# Antibody Fv changes against UPF0125 protein USCGTAYLOR_01621

The target, UPF0125 protein USCGTAYLOR_01621 from Gammaproteobacteria: MEPGGNASVAIRVAYSTREEQVIIELSVPHGTTIQEAIQRSGILNRYPDIDLRRQGVGVFGQARALDYCPRTGDRIEIYRPLVLDPKEARRKRKKSI

The starting Fv, numbered sequentially along each chain: VH: QVQLQESGPGLVKPSETLSLTCAVSGYSISKGSDWGWIRQPPGKGLEWIGSIFHSGTTYYNPSLKSRVTISVDTSKNQFSLKLSSVTAADTAVYYCAGAVGGKLYIDNWGQGTLVTVSS VL: QSVLTQPPSVSAAPGQKVTISCSGSSSNIGFYYVSWYQQLPGTAPKLLIYDNSKRPSGIPDRFSGSKSGTSATLGITGLQTGDEADYYCGTPDLGGADVFGGGTKLEIK

All structures and outcomes here came from computational prediction, not measurement, and real binding may differ.

## The light and heavy CDR loops

The first mutant, heavy p.Ser55Arg with light p.Phe31Trp, ranked far worse than the starting design. In CDR-H2, Ser55 had only grazed target Asp49. Phe31, in CDR-L1, had rested on target Gly56, Arg64, Ala65 and Leu66, with a backbone hydrogen bond to Leu66. Either larger side chain might have crowded the interface, but the mutant gave no reliable pose to inspect.

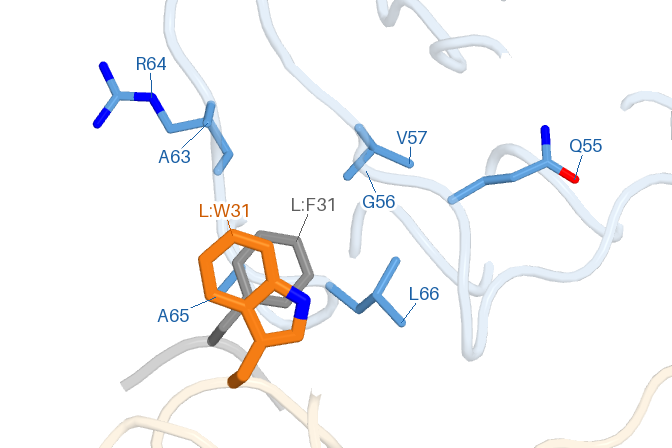
Light p.Phe31Trp near target Gly56, Arg64, Ala65 and Leu66, with the old side chain gray, the new one orange and target residues blue. Dashes in these pictures mark polar contacts in a single prediction; the discussion ignores those that don't recur across predictions.

Heavy p.Ala99Val with light p.Tyr32Trp ranked better and became the current lead. In CDR-H3, valine packed against target Arg53, which alanine had hardly reached. The tryptophan gave up tyrosine's hydrogen bonds to the target backbone at Leu52 and Arg53, but lay against Arg53, Arg54 and Leu66. The pose shifted, and heavy Ser51 and light Ala97 gained hydrogen bonds to target Arg54. More nonpolar surface around the arginines plausibly helped, though neither change was tested alone.

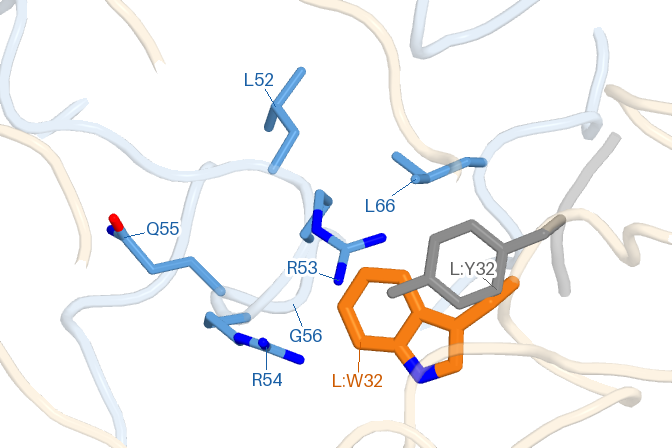
Light p.Tyr32Trp beside target Leu52, Arg53, Arg54 and Leu66.

On its own, heavy p.Leu104Ile ranked far worse than the current lead. This CDR-H3 leucine had packed against target Gln35, Leu52 and Arg53, its backbone hydrogen-bonding to Arg53. No dependable pose emerged. Isoleucine branches closer to the backbone, which may not have suited the loop as it then stood.

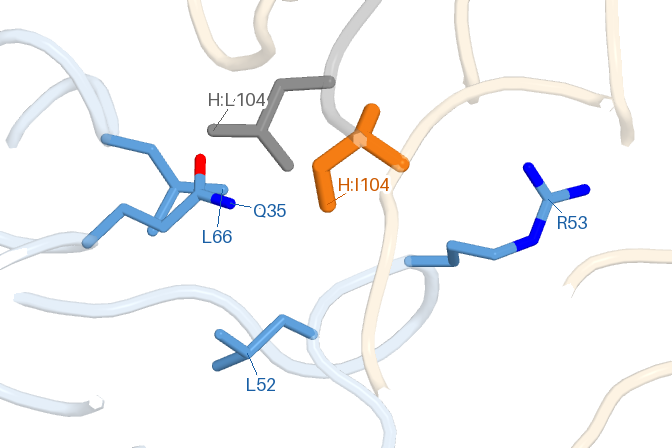
Heavy p.Leu104Ile among target Gln35, Leu52, Arg53 and Leu66.

## CDR-H2 and its surroundings

Combining heavy p.Phe53Ile and p.Thr58Ser gave a mutant that ranked worse. The phenyl ring had covered target Asp49, Ile50 and Asp51, whereas isoleucine only brushed Asp51 and Arg54. Hydrogen bonds from heavy Ser51 to target Arg54 and heavy His54 to target Pro48 also disappeared. Position 58 made no lasting contact either way, so losing the ring seemed the likelier cause.

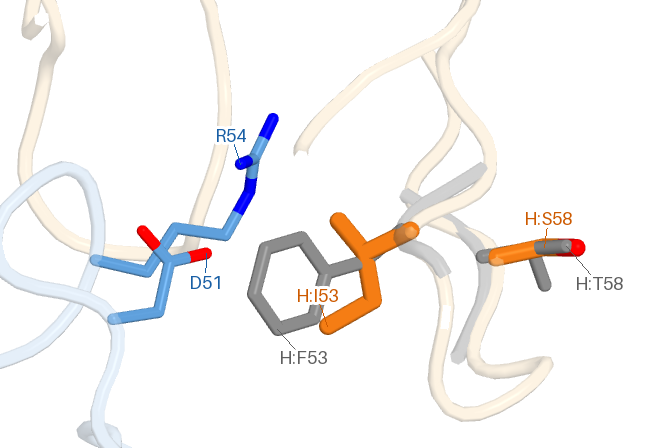
Heavy p.Phe53Ile and p.Thr58Ser with target Asp51 and Arg54, the old binder overlaid on the new pose.

Heavy p.Tyr60Asp plus p.Ile106Thr ranked far worse, and its placement was uncertain. Tyr60 had no stable target contact, and Ile106, in CDR-H3, lay at the fringe of target Arg53. The contacts did not explain the drop; the more polar replacements may have weakened the antibody's own packing.

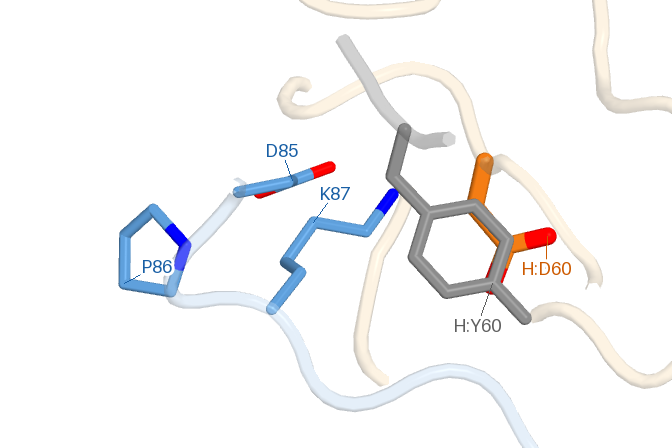
Heavy p.Tyr60Asp, shown with target Asp85, Pro86 and Lys87.

The single change heavy p.Phe53Met ranked far worse. The model could not settle on a complex. Methionine is hydrophobic but flexible, and probably could not replace the flat face that phenylalanine had presented to target Asp49, Ile50 and Asp51.

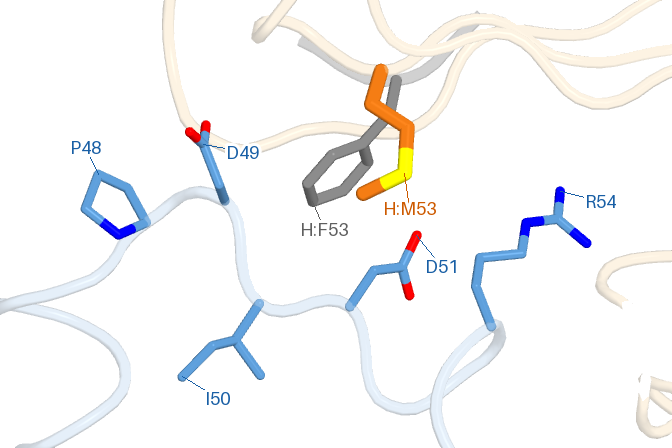
Heavy p.Phe53Met near target Pro48, Asp49, Ile50, Asp51 and Arg54.

With heavy p.Phe53Leu and light p.Phe31Tyr, the mutant ranked worse. Leucine packed against target Asp51 and Arg54 but let go of Asp49 and Ile50. Tyrosine kept most of light Phe31's contacts and added a hydrogen bond to the backbone of target Val57, while light Ala97 lost its bond to target Arg54. The result fitted a preference for a ring at heavy 53, although the tyrosine could have shared the blame.

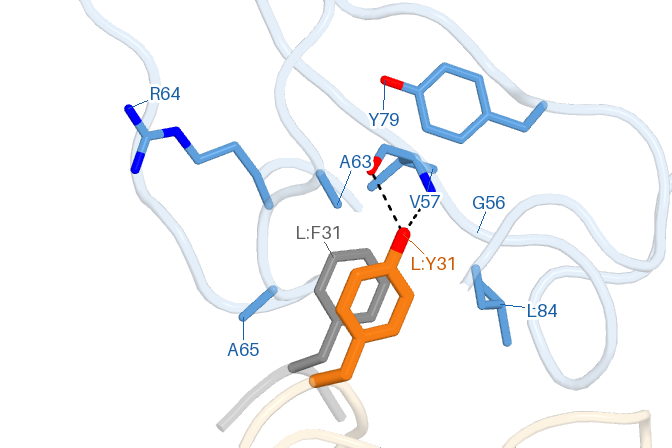
Light p.Phe31Tyr beside target Gly56, Val57, Ala63, Arg64 and Ala65.

## Around the target's Arg53, Arg54 and Leu66

In CDR-L3, light p.Leu94Ile with p.Asp98Thr ranked far worse and yielded no trustworthy pose. Leu94 had made no consistent target contact, but Asp98 had formed salt bridges with target Arg53 and Arg54. Removing a negative charge beside these arginines was the more probable cost.

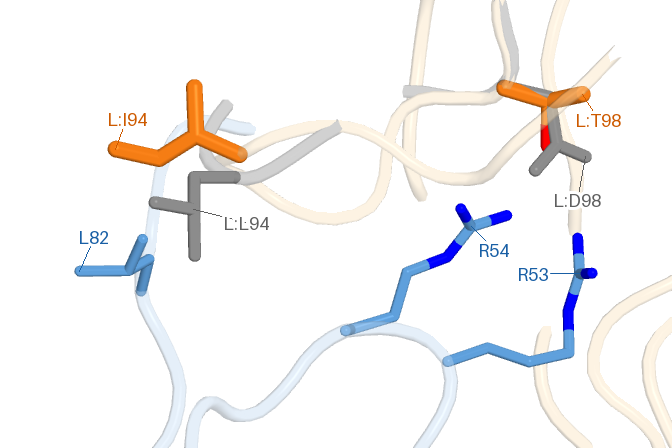
Light p.Leu94Ile and p.Asp98Thr with target Arg53, Arg54 and Leu82, the mutant overlaid on the earlier pose.

Light p.Tyr33Pro ranked better and was carried forward as the current lead. The CDR-L1 tyrosine had packed against target Gln35, Leu66 and Asp67, which proline merely skimmed. Other contacts went too, including heavy Phe53 with target Ile50 and light Trp32 with target Leu66. The contacts therefore did not account for the gain. Proline restricts the backbone and may have held the loop in a useful shape.

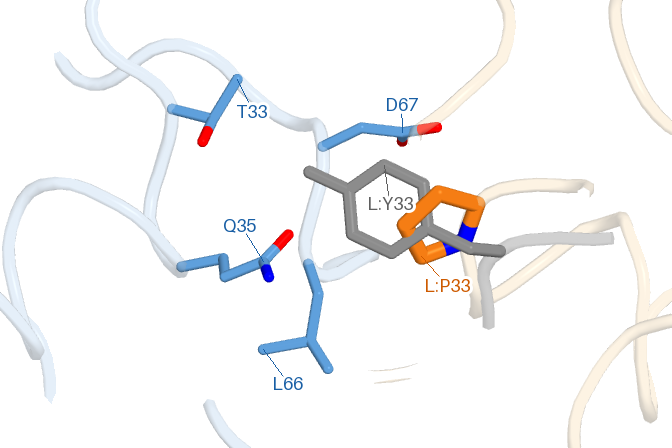
Light p.Tyr33Pro near target Thr33, Gln35, Leu66 and Asp67.

Pairing heavy p.Tyr59Ile with light p.Pro33Val ranked far worse than the new lead, with no credible pose. The changes removed a CDR-H2 ring that had lain against target Arg54 and the proline's constraint on CDR-L1. Either loss could have mattered.

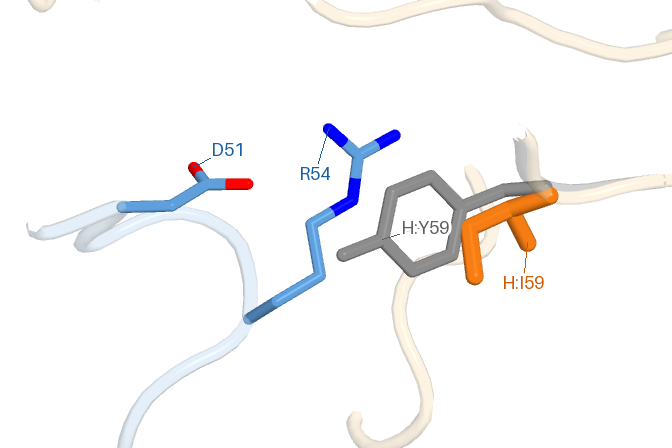
Heavy p.Tyr59Ile with target Asp51 and Arg54, the mutant overlaid on the earlier pose.

Heavy p.Asp34Ala together with p.Lys103Glu ranked far worse. Asp34, in CDR-H1, had formed salt bridges with target Arg53 and Arg54, despite sitting near the like charge of target Asp51. Lys103 had scarcely met Arg53. The complex could not be placed with confidence, suggesting that a new acid in CDR-H3 was no substitute for the well-positioned aspartate.

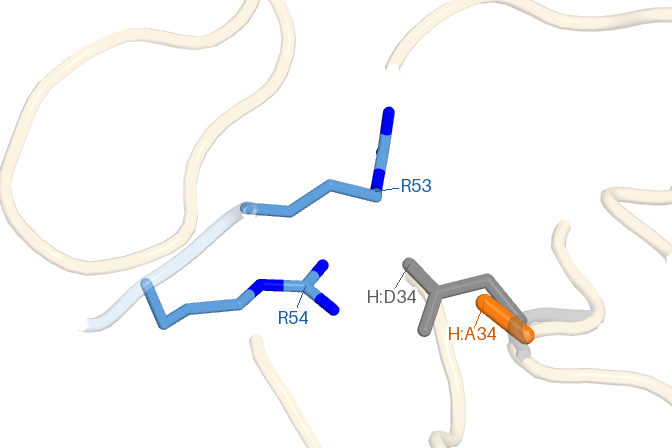
Heavy p.Asp34Ala with target Arg53 and Arg54, the mutant overlaid on the earlier pose.

## CDR-L1

Light p.Gly30Asp ranked worse. Glycine had been in marginal contact with target Ala65, whereas aspartate formed a salt bridge with target Arg93. That new pairing did not explain the decline; perhaps the loop needed glycine's backbone freedom.

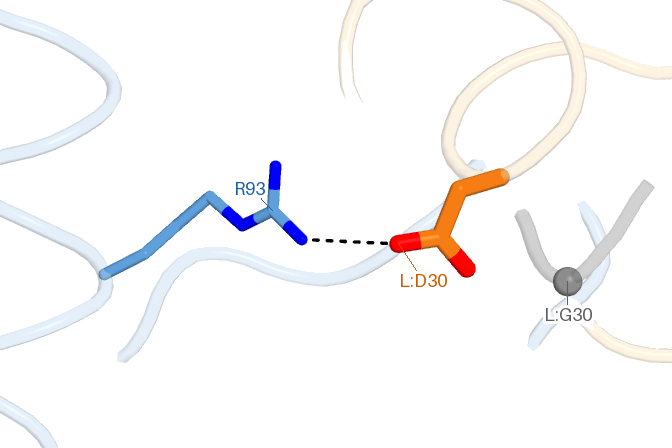
Light p.Gly30Asp and target Arg93.

The mutant carrying light p.Phe31Tyr and p.Pro33Ala ranked far worse. Tyrosine again hydrogen-bonded to the backbone of target Val57, but its packing moved from Gly56 and Arg64 toward Leu66. Alanine only grazed target Gln35, and light Pro92 came away from target Arg53. A looser loop may have contributed, though the two effects could not be separated.

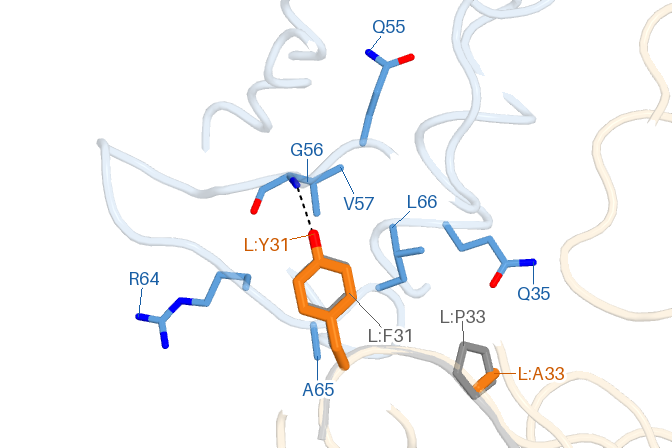
Light p.Phe31Tyr and p.Pro33Ala near target Gln35, Gly56, Val57, Arg64, Ala65 and Leu66.

Light p.Trp32Tyr with p.Pro33Ala also ranked far worse. In the current lead, Trp32 had packed against target Arg53 and hydrogen-bonded to the backbone of Leu52. Tyrosine touched Arg53 and Leu66 but lacked that bond, and alanine barely reached target Asp67. The pose moved, and heavy Leu104 lost its backbone bond to target Arg53. Every mutant replacing light Pro33 had now ranked far worse, but always alongside a second change.

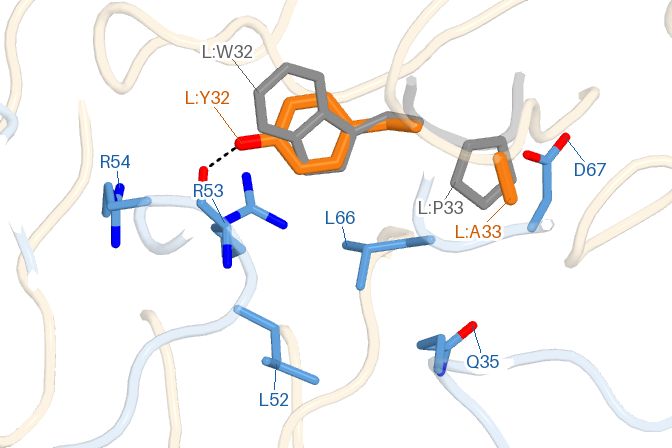
Light p.Trp32Tyr and p.Pro33Ala near target Gln35, Leu52, Arg53, Leu66 and Asp67.

## CDR-H3 and its neighbors

Heavy p.Leu104Gln with light p.Asp98Glu ranked far worse and left the pose unresolved. Glutamine put a polar group where leucine had met target Gln35, Leu52 and Arg53. Glutamate kept the negative charge, but its extra length may have spoiled the salt bridge to target Arg53.

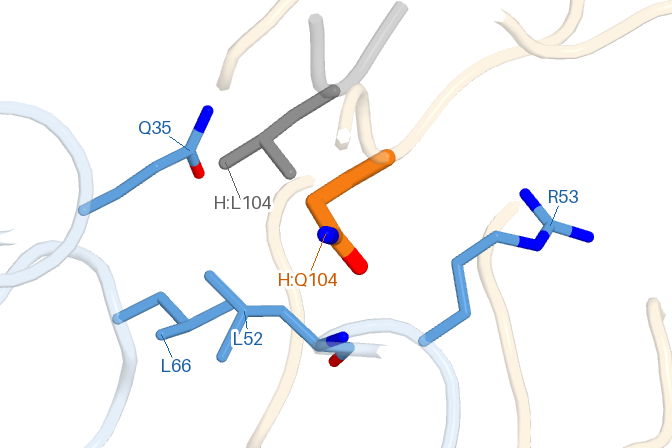
Heavy p.Leu104Gln among target Gln35, Leu52, Arg53 and Leu66.

For heavy p.Val99Thr plus p.Leu104Gly, the ranking was far worse, again without a convincing pose. Threonine introduced a hydroxyl where valine had packed against target Arg53, and glycine removed the side chain covering target Gln35, Leu52 and Arg53. Together they probably stripped away too much nonpolar surface.

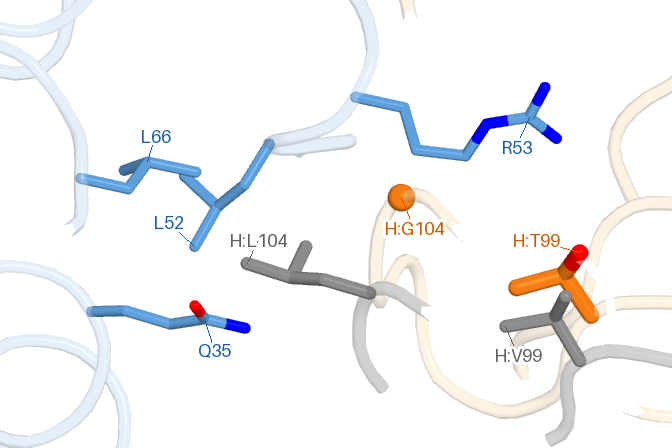
Heavy p.Leu104Gly and p.Val99Thr near target Gln35, Leu52, Arg53 and Leu66.

Heavy p.Gly102Pro with p.Leu104Ile ranked better and took over as the current lead. Glycine had just brushed target Gln39; proline made a backbone hydrogen bond to it and packed against target Leu44. Isoleucine retained the contacts with target Gln35 and Leu52 and the backbone bond to Arg53, trading packing on Arg53 for Leu66. Light Trp32 and Pro33 closed on that leucine too. Since p.Leu104Ile alone had ranked far worse, its fit apparently depended on context: heavy Pro102, the light Pro33 acquired in between, or both.

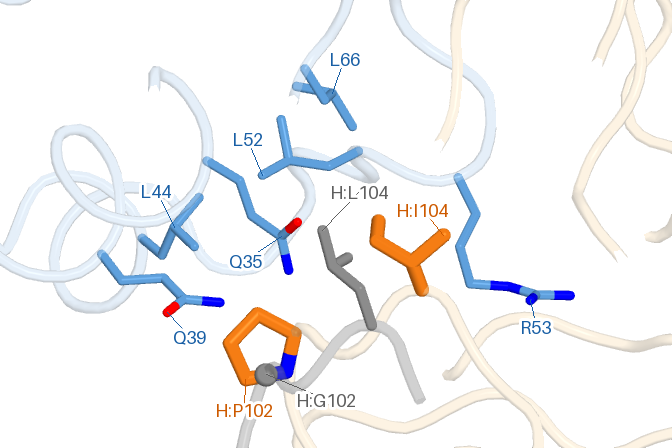
Heavy p.Leu104Ile and p.Gly102Pro among target Gln35, Gln39, Leu44, Leu52, Arg53 and Leu66.

Heavy p.Tyr60Pro with p.Ile104Phe ranked worse. Position 60 remained without steady target contact. Phenylalanine packed against target Gln35, Leu52, Arg53 and Leu66, but the backbone bond to Arg53 passed to heavy Lys103. Light Asp51 gained a hydrogen bond to target Gln35, while heavy Val99 and light Pro92 lost target Arg53, and light Pro33 lost Leu66. The ring may have pushed its neighbors away, though an effect of the new proline could not be excluded.

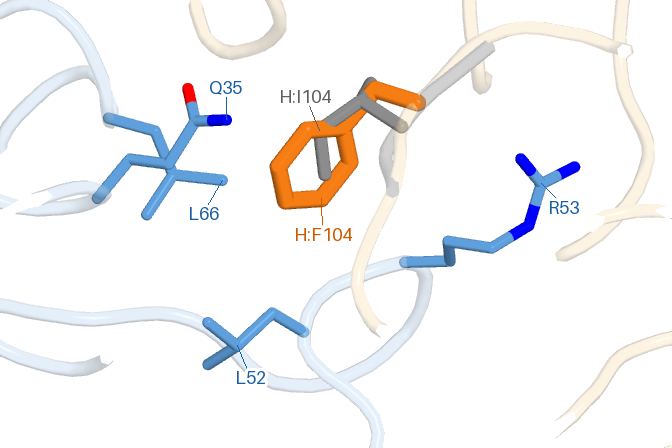
Heavy p.Ile104Phe with target Gln35, Leu52, Arg53 and Leu66, the old binder overlaid on the new pose.

## What the target wanted from a binder

The best design carried heavy p.Ala99Val, p.Gly102Pro and p.Leu104Ile with light p.Tyr32Trp and p.Tyr33Pro. It ranked far better than the start, and its interface was predicted with confidence.

Its sequence: VH: QVQLQESGPGLVKPSETLSLTCAVSGYSISKGSDWGWIRQPPGKGLEWIGSIFHSGTTYYNPSLKSRVTISVDTSKNQFSLKLSSVTAADTAVYYCAGVVGPKIYIDNWGQGTLVTVSS VL: QSVLTQPPSVSAAPGQKVTISCSGSSSNIGFWPVSWYQQLPGTAPKLLIYDNSKRPSGIPDRFSGSKSGTSATLGITGLQTGDEADYYCGTPDLGGADVFGGGTKLEIK

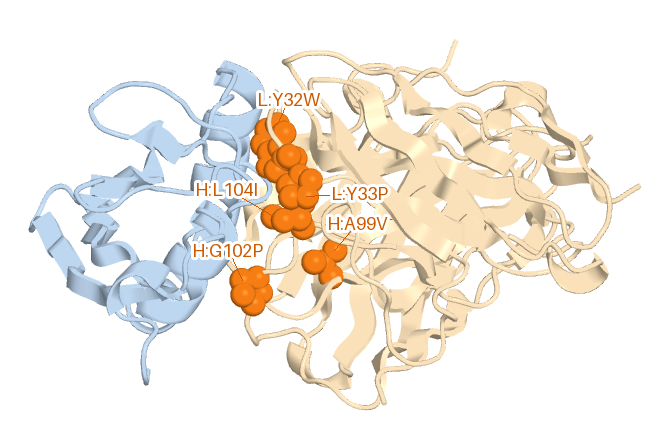
The whole final complex, with the target pale blue, the binder pale orange and side chains differing from the start as orange spheres.

The predictions favored surrounding target Arg53 and Arg54 with both charge and packing. Aspartates at heavy 34 and light 98 supplied salt bridges, while heavy Val99 and Tyr59 and light Trp32 and Pro92 lay against the arginines. On either side, they favored phenylalanine: at heavy 53 over target Asp49 and Asp51, and at light 31 over target Gly56 and Arg64.

Near target Gln35, Leu52 and Leu66, the preference was for a medium-sized aliphatic residue at heavy 104, with isoleucine succeeding only alongside prolines at heavy 102 and light 33. Heavy Pro102 also extended the interface to target Gln39 and Leu44.

The predictions argued against nonaromatic residues at heavy 53 and aspartate at light 30. Less directly, since these changes came in pairs, they disfavored altering heavy Asp34 or light Asp98, replacing light Pro33, and putting glycine, glutamine or phenylalanine at heavy 104. An added hydrogen bond or salt bridge was no guarantee of a better ranking.